Antibody Fv variants against UPF0201 protein AArcMg_3524

The target is UPF0201 protein AArcMg_3524: MTGVYRVDVEITAPVFDTEVTSRVADAITSIFPNADLEESFGEIRGEAHSLEHFSELLHRQEILDTARGEFFSNREGDVFSFALKKQAAFEGRVNFSVGEPDELGEIAVRVRVDEPTLEAYVDQVAPPTEDGRPVEG

The starting antibody Fv, numbered sequentially along each chain: VH: EVQLVQSGAEVKKPGESLKISCKGSGYSASIWNIGWVRQMPGKGLEWMGIIALANSRTRYSPSFQGQVTISADKSITTAYLQWSSLKASDTAMYYCARFRFGNKKKILHWGQGTLVTVSS VL: DIVMTQTPLSSPVTLGQPASISCRSSQSLLNNDGKNRLYWLQQRPGQPPRLLIYEASNRASGVPDRFSGSGAGTDFTLKISRVEAEDVGVYYCMQKDVDSATFGGGTKVEIK

Here is the predicted structure of the unmutated complex.
């Protein structure tokens, strides 16, 4: 990761009566290890200021193009958002949730980019690819 | 720096309405949970209820259910405490507070307090 | 509702001597993560409360080591090993769940 960014990451995930709160928290921190999590009314809420490990997972899993598609399709101004399947997160893997949420809900993530720009930050987290490989900017 | 800033002191008569505010500042304040605490003159702390700023879900203490309204405006990261008809017994200091007992940080932030005086 | 009972209500102490405050809850405060959701607050005259002890025994940042918390389940104790003038105020135990809290009645610590 290069450059200095000012970003706010907001994370929420439901915790249903059949679930163990600490397991849902562990799933979130497996993807966002620097997140500061807090239990609230039947859900966990979190904040972070970096997507560094999340970006590493996107590279390792070779899903950069999928991630870019999700980020830009859910953009509003300086904010982009996405949802992750909890089942994959329990295993420390990223799987974007599209369409109807699973029965146990999903991990919702909202990212506001203060500096430099949303586009530049997305390029750092999930760089464009050529022939399945990241393009150096 | 994270802060909770409350609206100023109020002097009211019985039967008047009142809405006091608690504004959070800092990154991610929009996902905070804000609790309200009453302290009557010379008395201890009393939990009134809590609101999640993100979605306005509320939970009232049984003693305060139906006695006050707790609400929020997420767009300005502000929680409110409201009475439709004040009583003299509502004279108290009112604090807002955020309990943040996350896995990385253990903090408790209190607002400076809003003194409400209700007298005939 | 969880009831929190504090004793004593008033604790006049000689400067430099210890103080001990007891808090009993009507239900166990032990959570399924192994931690007790019990907190101690200090309120100096004319000020908002501040956090002293979290999860029964952990000192909050900036709290002097003369303050210590102990206990588990339903019985908890705050100790001040050597009371100083700045320790005058009212001390509250508090239980906090995700959507509710209950305070003890408070213990006034004062120099006699």
């Amino acid at each position: 990761m290069t450059g200095v960014y000012r970003v706010d990451v907001e994370i929420t995930a439901p915790v249903f009566d059949t679930e163990v709160t600490s397991r849902v928290a562990d799933a979130i921190t497996s993807i966002f290890p620097n997140a500061d999590l807090e239990e609230s009314f039947g859900e966990i809420r979190g904040e972070a200021h970096s997507l560094e490990h999340f970006s590493e997972l996107l590279h390792r899993q070779e899903i950069l193009d999928t991630a870019r598609g999700e980020f830009f399709s859910n953009r509003e101004g300086d904010v982009f958002s996405f949802a992750l399947k909890k089942q994959a997160a329990f295993e420390g893997r990223v799987n974007f949730s599209v369409g109807e949420p699973d029965e146990l809900g999903e991990i919702a993530v909202r990212v506001r980019v203060d500096e430099p720009t949303l586009e530049a930050y997305v390029d750092q987290v999930a760089p464009p690819t050529e022939d399945g490989r990241p393009v150096e900017g | 720096e994270v802060q909770l800033v409350q609206s100023g002191a109020e002097v009211k008569k019985p039967g008047e309405s009142l809405k006091i505010s608690c504004k959070g500042s800092g990154y991610s304040a929009s996902i905070w949970n804000i609790g309200w605490v009453r302290q009557m003159p010379g008395k201890g702390l009393e939990w009134m209820g809590i609101i999640a700023l993100a979605n306005s879900r509320t939970r009232y203490s049984p003693s305060f259910q139906g006695q006050v309204t707790i609400s929020a405006d997420k767009s300005i990261t502000t929680a409110y405490l409201q009475w439709s008809s004040l009583k003299a017994s509502d004279t108290a200091m009112y604090y807002c507070a955020r309990f943040r007992f996350g896995n990385k940080k253990k903090i408790l932030h209190w607002g400076q307090g809003t003194l409400v005086t209700v007298s005939s | 509702d969880i009831v929190m009972t504090q004793t004593p209500l008033s604790s006049p102490v000689t400067l430099g001597q210890p103080a001990s405050i007891s808090c009993r809850s009507s239900q166990s405060l032990l959570n399924n993560d192994g931690k007790n959701r019990l907190y101690w607050l200090q309120q100096r005259p004319g000020q908002p409360p501040r956090l002293l002890i979290y999860e029964a025994s952990n000192r909050a940042s900036g709290v002097p080591d003369r303050f210590s918390g102990s206990g588990a389940g339903t019985d908890f104790t705050l100790k001040i090993s050597r009371v100083e003038a700045e320790d005058v105020g009212v001390y509250y135990c508090m239980q906090k769940d995700v959507d509710s809290a209950t305070f003890g009645g408070g213990t006034k610590v004062e120099i006699k």

Every structure and effect described here is a computed prediction, and none has been confirmed by experiment.

The first mutant is heavy-chain Ile31Asp/Asn33Tyr. In the starting design, which serves as the current lead, Ile31 lies against target Glu10, Arg45, Gly46 and Glu47, while Asn33 hydrogen bonds to target Ser40. Placed in this lead, the pair shifts predicted binding very unfavorably. No reliable pose emerges, but an aspartate between two glutamates probably meets repulsion, and tyrosine may be too large to replace the asparagine.

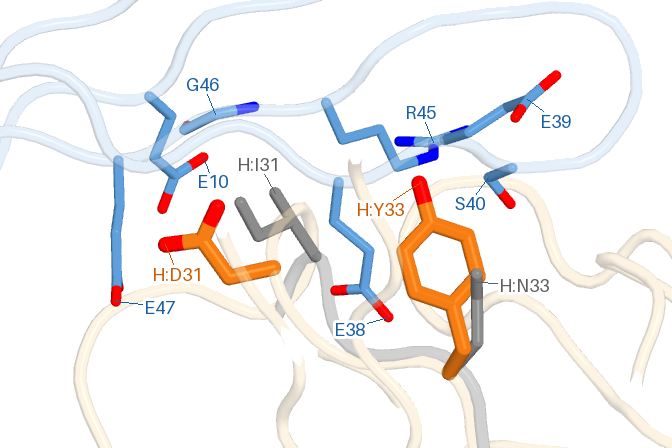
Heavy-chain Ile31Asp/Asn33Tyr is laid onto the earlier pose, with old side chains gray, new ones orange, and target residues including Glu10, Ser40 and Glu47 blue. The close-ups each come from a single predicted structure, whose polar contacts are dashed; the text follows the consensus of the predictions, so the two can differ.

Heavy-chain Ile31Tyr/Gly102Ala replaces the same isoleucine, along with a glycine that grazes target Leu37. With this pair, modelled binding gets worse. The complex is too uncertain to show new contacts. Tyrosine may fit the isoleucine's space poorly, though the alanine could also be responsible.

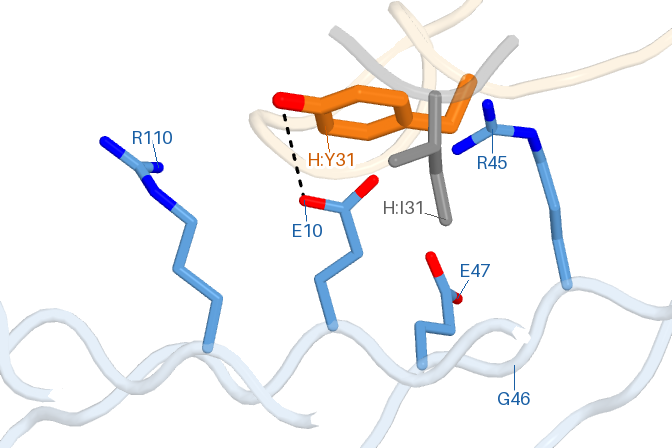
Heavy-chain Ile31Tyr is shown with target Glu10, Arg45, Gly46, Glu47 and Arg110.

Heavy-chain Asn33Thr/Ile50Tyr changes the hydrogen bond partner of target Ser40 and an isoleucine at the edge of target Phe41. Under these mutations, predicted affinity moves sharply downward, and the starting design remains the lead. Again there is no dependable pose. Threonine may be too short to reach the serine, or tyrosine may crowd the phenylalanine.

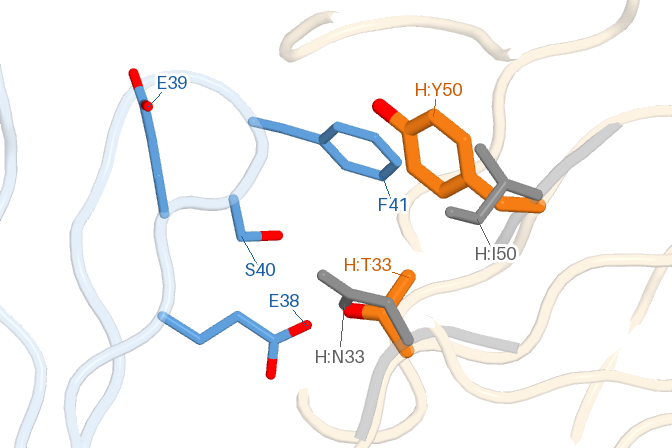
Heavy-chain Asn33Thr/Ile50Tyr is laid onto the earlier pose beside target Glu38, Glu39, Ser40 and Phe41.

In heavy-chain Ala52Ser/Gly102Tyr, the old alanine rests on target Phe41 and the glycine is the one near target Leu37. This mutant's computed affinity is higher than that of the current lead, so both mutations are carried forward. Ser52 keeps the phenylalanine contact, Tyr102 spreads over target Asn34, Ala35 and Asp36, and heavy-chain Tyr27 gains a hydrogen bond to target Asp114. The added surface may help, but the two mutations cannot be judged separately here.

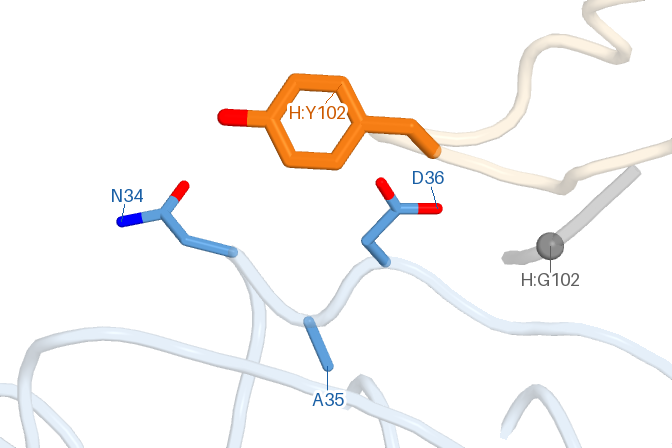
Heavy-chain Gly102Tyr is shown with target Asn34, Ala35 and Asp36, the old binder laid onto the new pose.

Heavy-chain Asn103Thr/light-chain Val98Pro alters an asparagine with no stable target contact and a valine lying against target Glu39 and Ser40. For this pair, the model expects binding to rise, and the mutant becomes the current lead. The binder repositions, with Pro98 on target Glu39 and Thr103 still without a steady partner. Heavy-chain Asn33 gains a hydrogen bond to the backbone of target Glu39, while the bond to target Asp114 goes. Proline restricts the backbone and may hold its loop in a useful shape.

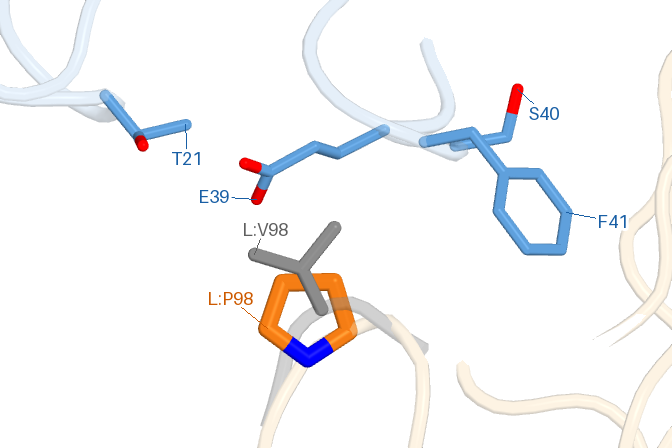
Light-chain Val98Pro is shown with target Thr21, Glu39, Ser40 and Phe41.

Heavy-chain Trp32His/light-chain Pro98Asn replaces that proline and a tryptophan that skims target Asp36 and Glu38. Introduced into the current lead, these mutations shift computed binding strongly for the worse. His32 only brushes target Glu38, Asn98 hardly meets target Glu39, and heavy-chain Asn33 loses its new hydrogen bond. Exchanging two rigid, largely nonpolar residues for polar ones may loosen both loops.

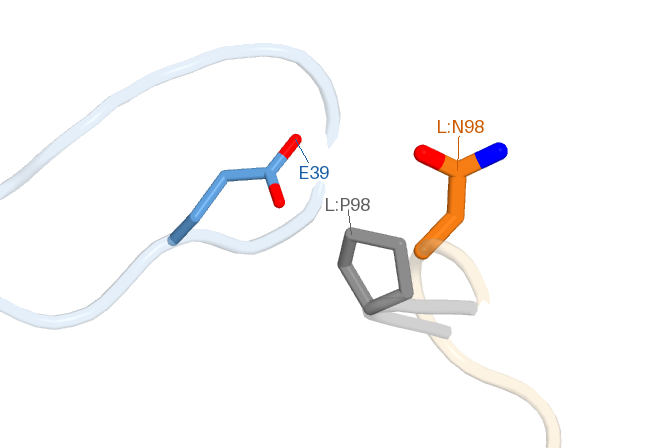
Light-chain Pro98Asn is shown with target Glu39.

Heavy-chain Arg57Trp/light-chain Asp99Trp changes two residues that each press against target Phe41 and hydrogen bond to its backbone. Here, predicted binding gets much worse. The binder cannot be placed with confidence, so the cause is uncertain. Although aromatic rings can pair well with phenylalanine, two tryptophans may overfill the site while giving up its polar contacts.

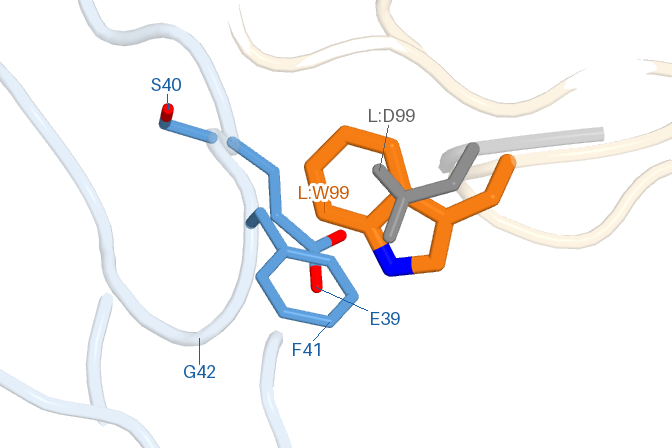
Light-chain Asp99Trp is shown with target Glu39, Ser40, Phe41 and Gly42.

Heavy-chain Tyr27Leu/Arg59Leu replaces a tyrosine resting on target His49 and an arginine just within reach of target Phe41. Under this pair, modelled affinity hardly moves, and the lead is unchanged. Leu27 has no lasting contact, whereas Leu59 settles against the phenylalanine. A loss and a gain may cancel, or neither position may matter much.

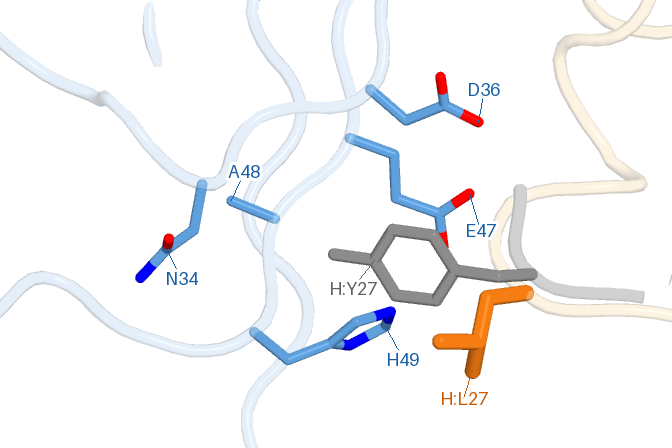
Heavy-chain Tyr27Leu is shown with target residues including Glu47, Ala48 and His49.

Heavy-chain Tyr102Gly removes the ring that, in the current lead, lies against target Thr21, Ser22, Ala25 and Leu37. This mutant's predicted affinity is higher, and it becomes the lead. Gly102 only skims target Asp36, Leu37 and Glu38, but the pose changes. Heavy-chain Arg100 gains a hydrogen bond to the backbone of target Asp36 and heavy-chain Ser52 gains one to target Arg45, while heavy-chain Asn33 loses bonds to target Glu38 and Glu39. Glycine may let the loop settle along the target's strand. The tyrosine arrived with another mutation and in another pose, so either it never helped or its value depended on that setting.

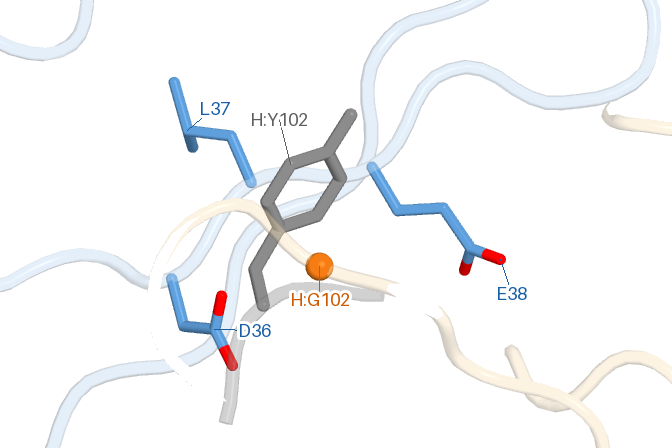
Heavy-chain Tyr102Gly is shown with target Asp36, Leu37 and Glu38, the old binder laid onto the new pose.

Light-chain Asp99Glu lengthens the acidic residue that touches target Phe41 and bonds to its backbone. For this mutation, the model expects binding to hold, and the lead keeps aspartate. Glu99 makes both of the same contacts, which suggests that the site has room for an extra methylene but gains nothing from it.

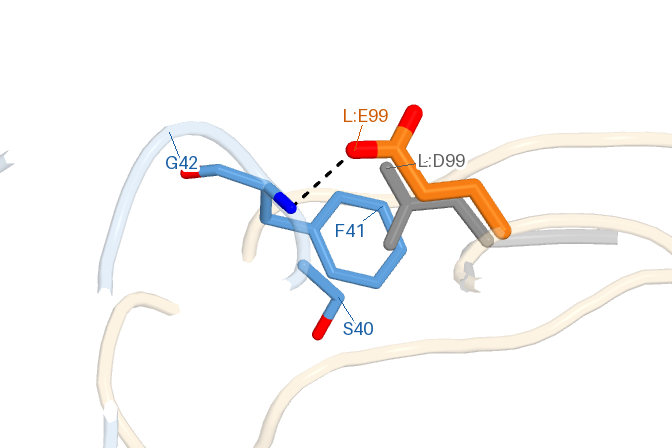
Light-chain Asp99Glu is shown with target Ser40, Phe41 and Gly42.

In heavy-chain Ser28Met/Ser52Glu, the first serine grazes target Glu10 and Glu47, and the second touches target Phe41 and bonds to target Arg45. Placed in the current lead, the pair shifts predicted binding unfavorably. In an altered pose, Met28 covers target Asp8, Glu10 and Glu47, while Glu52 forms a salt bridge with target Arg45 but sits near target Glu43. That repulsion, together with lost hydrogen bonds to target Asp36, may outweigh the new contacts.

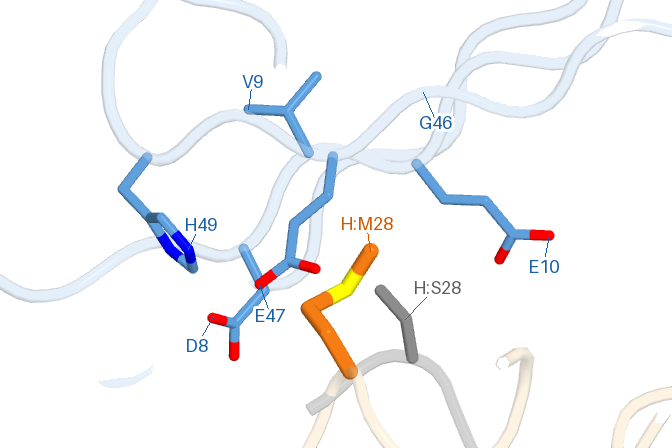
Heavy-chain Ser28Met is shown with target residues including Asp8, Glu10 and Glu47.

Heavy-chain Ser30Ile/Thr103Ser changes a serine in slight contact with target Glu10 and Arg110, and a threonine that now lies on target Leu37 and hydrogen bonds with it and target Asp36. When it comes to this pair, computed binding gets worse. Ile30 merely brushes target Glu47, and Ser103 keeps only a faint contact with target Asp36. Serine retains the hydroxyl, so threonine's branched shape may be what seats the loop, although Ile30 could share the blame.

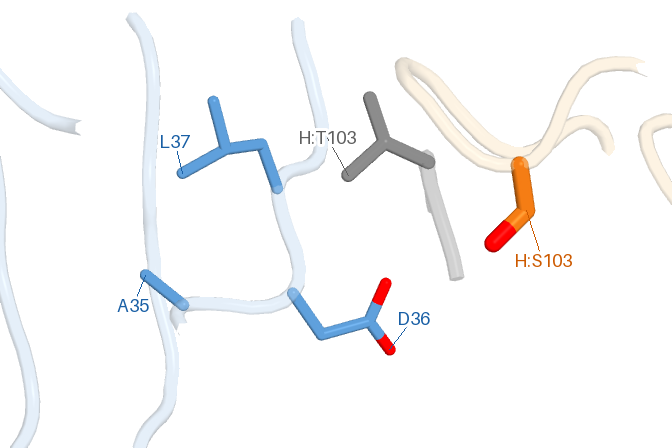
Heavy-chain Thr103Ser is shown with target Ala35, Asp36 and Leu37.

In heavy-chain Lys104Gly/light-chain Asn31Asp, the lysine runs along target Asn34, Ala35 and Asp36, bonding to the aspartate through its own backbone, while the asparagine has no regular target partner. Under these mutations, predicted affinity moves steeply downward. Neither new residue holds a contact, the binder shifts, and heavy-chain Arg100 loses its bond to the backbone of target Asp36. Both mutations make the binder more negative, which probably suits this acidic surface poorly, and the lysine's packing is lost too.

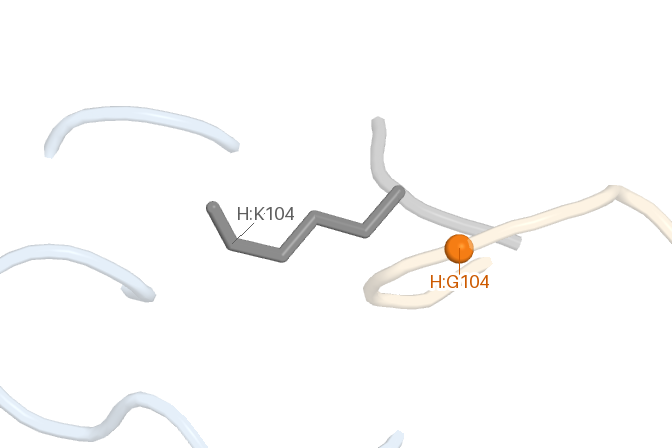
Heavy-chain Lys104Gly is shown with the old binder laid onto the new pose and no target residue close enough to draw.

Heavy-chain Ser28Arg/light-chain Asp99Gln revisits the serine near target Glu10 and Glu47 and the aspartate on target Phe41. Compared with the current lead, this mutant has higher modelled affinity, and both mutations are kept. Arg28 forms salt bridges with target Asp8 and Asp114, despite lying near target Arg6 and Arg112. Gln99 stays on the phenylalanine without the backbone bond. Heavy-chain Ser30 now bonds to target Glu10, and heavy-chain Trp32 meets target Glu38 and Arg45. The salt bridges are a plausible cause, though removing a negative charge may also help.

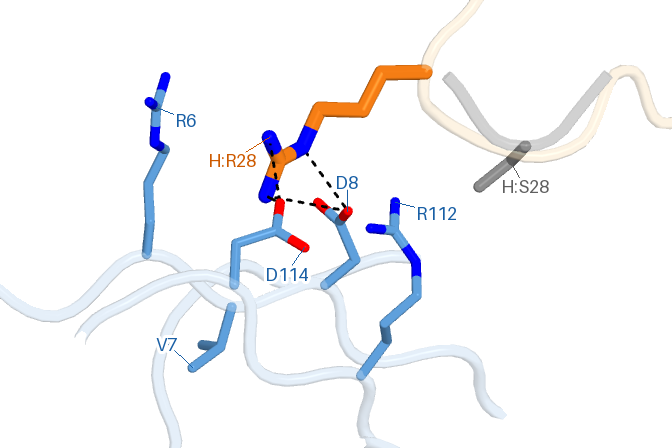
Heavy-chain Ser28Arg is shown with target Arg6, Asp8, Arg112 and Asp114, the old binder laid onto the new pose.

Heavy-chain Arg28Ser/Arg100Thr removes that arginine and another that forms salt bridges with target Asp36 and Glu47. For this pair, binding is expected to fall. The pose moves, leaving Ser28 against target Glu47 and Thr100 against target Glu38. Neither can pair with a carboxylate as arginine does, which probably explains the decline.

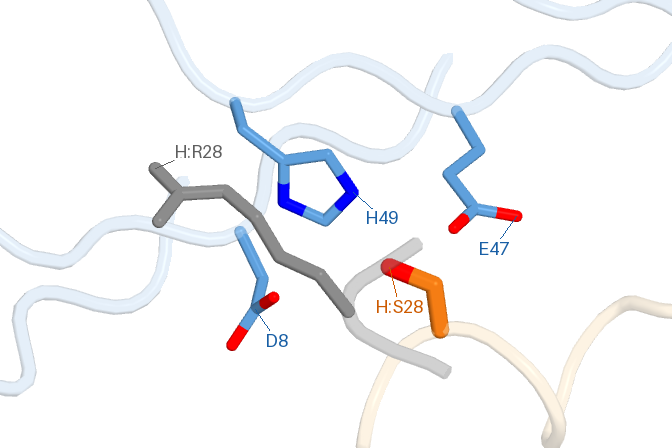
Heavy-chain Arg28Ser is shown with target Asp8, Glu47 and His49, the old binder laid onto the new pose.

Heavy-chain Ser52Trp/light-chain Gln99Leu makes two neighbors of target Phe41 more hydrophobic. In the current lead, these mutations shift predicted binding very unfavorably. Leu99 still touches the phenylalanine, but Trp52 finds no steady contact, and the displaced binder loses its salt bridge to target Asp8 and hydrogen bond to target Glu10. A space that accepts alanine or serine is probably too tight for tryptophan.

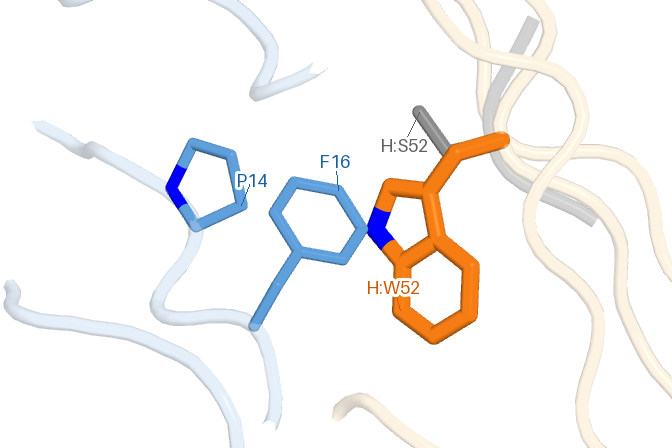
Heavy-chain Ser52Trp is shown with target Pro14 and Phe16.

Heavy-chain Ser30Gly/light-chain Pro98Thr replaces the serine bonded to target Glu10 and the proline resting on target Glu39 and Ser40. With these mutations, modelled binding gets worse. Gly30 loses contact, Thr98 retains only target Glu39, and heavy-chain Trp32 comes away from target Glu38 and Arg45. The missing hydroxyl at position 30 and greater freedom in both loops could each contribute.

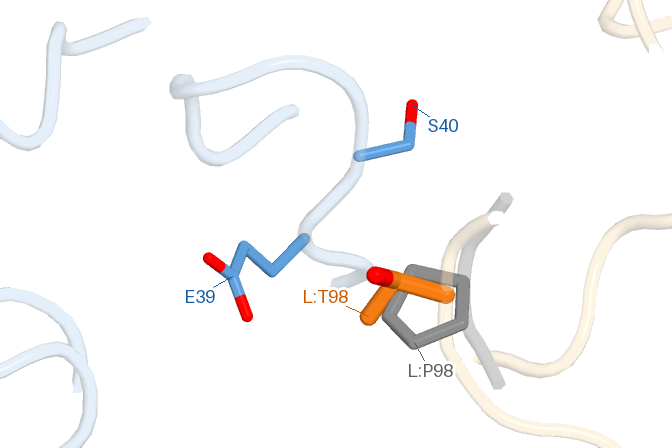
Light-chain Pro98Thr is shown with target Glu39 and Ser40.

The best design overall carries heavy-chain Ser28Arg/Ala52Ser/Asn103Thr and light-chain Val98Pro/Asp99Gln. Its interface is modelled with confidence, and its predicted binding is far better than that of the starting design.

Its sequence: VH: EVQLVQSGAEVKKPGESLKISCKGSGYRASIWNIGWVRQMPGKGLEWMGIISLANSRTRYSPSFQGQVTISADKSITTAYLQWSSLKASDTAMYYCARFRFGTKKKILHWGQGTLVTVSS VL: DIVMTQTPLSSPVTLGQPASISCRSSQSLLNNDGKNRLYWLQQRPGQPPRLLIYEASNRASGVPDRFSGSGAGTDFTLKISRVEAEDVGVYYCMQKDPQSATFGGGTKVEIK

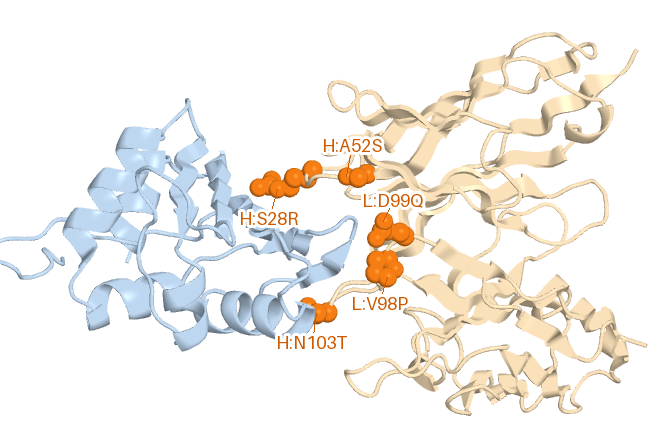
The whole final complex is shown with the target pale blue, the binder pale orange and the side chains that differ from the start as orange spheres.

Against this largely acidic surface, the predictions favor well-placed positive charge: heavy-chain Arg28 for target Asp8 and Asp114, and heavy-chain Arg100 for target Asp36 and Glu47. They also favor a heavy-chain loop that hydrogen bonds, largely through its backbone, along target Asp36 to Glu38. In the final setting, that loop has glycine at 102, threonine at 103 and lysine at 104.

Around target Glu39 to Phe41, the preferred residues are a small one at heavy-chain 52, arginine at heavy-chain 57 and proline at light-chain 98, while light-chain 99 accepts aspartate, glutamate or glutamine. Heavy-chain Ser30 and Asn33 supply hydrogen bonds to target Glu10 and Ser40, and heavy-chain Trp32 provides broad packing between them.

The predictions argue against tryptophan or tyrosine crowded around target Phe41, new acidic residues beside the target's glutamates, and trimming side chains that hold salt bridges or hydrogen bonds. Because most mutations come in pairs, most of these preferences for single positions remain inferences.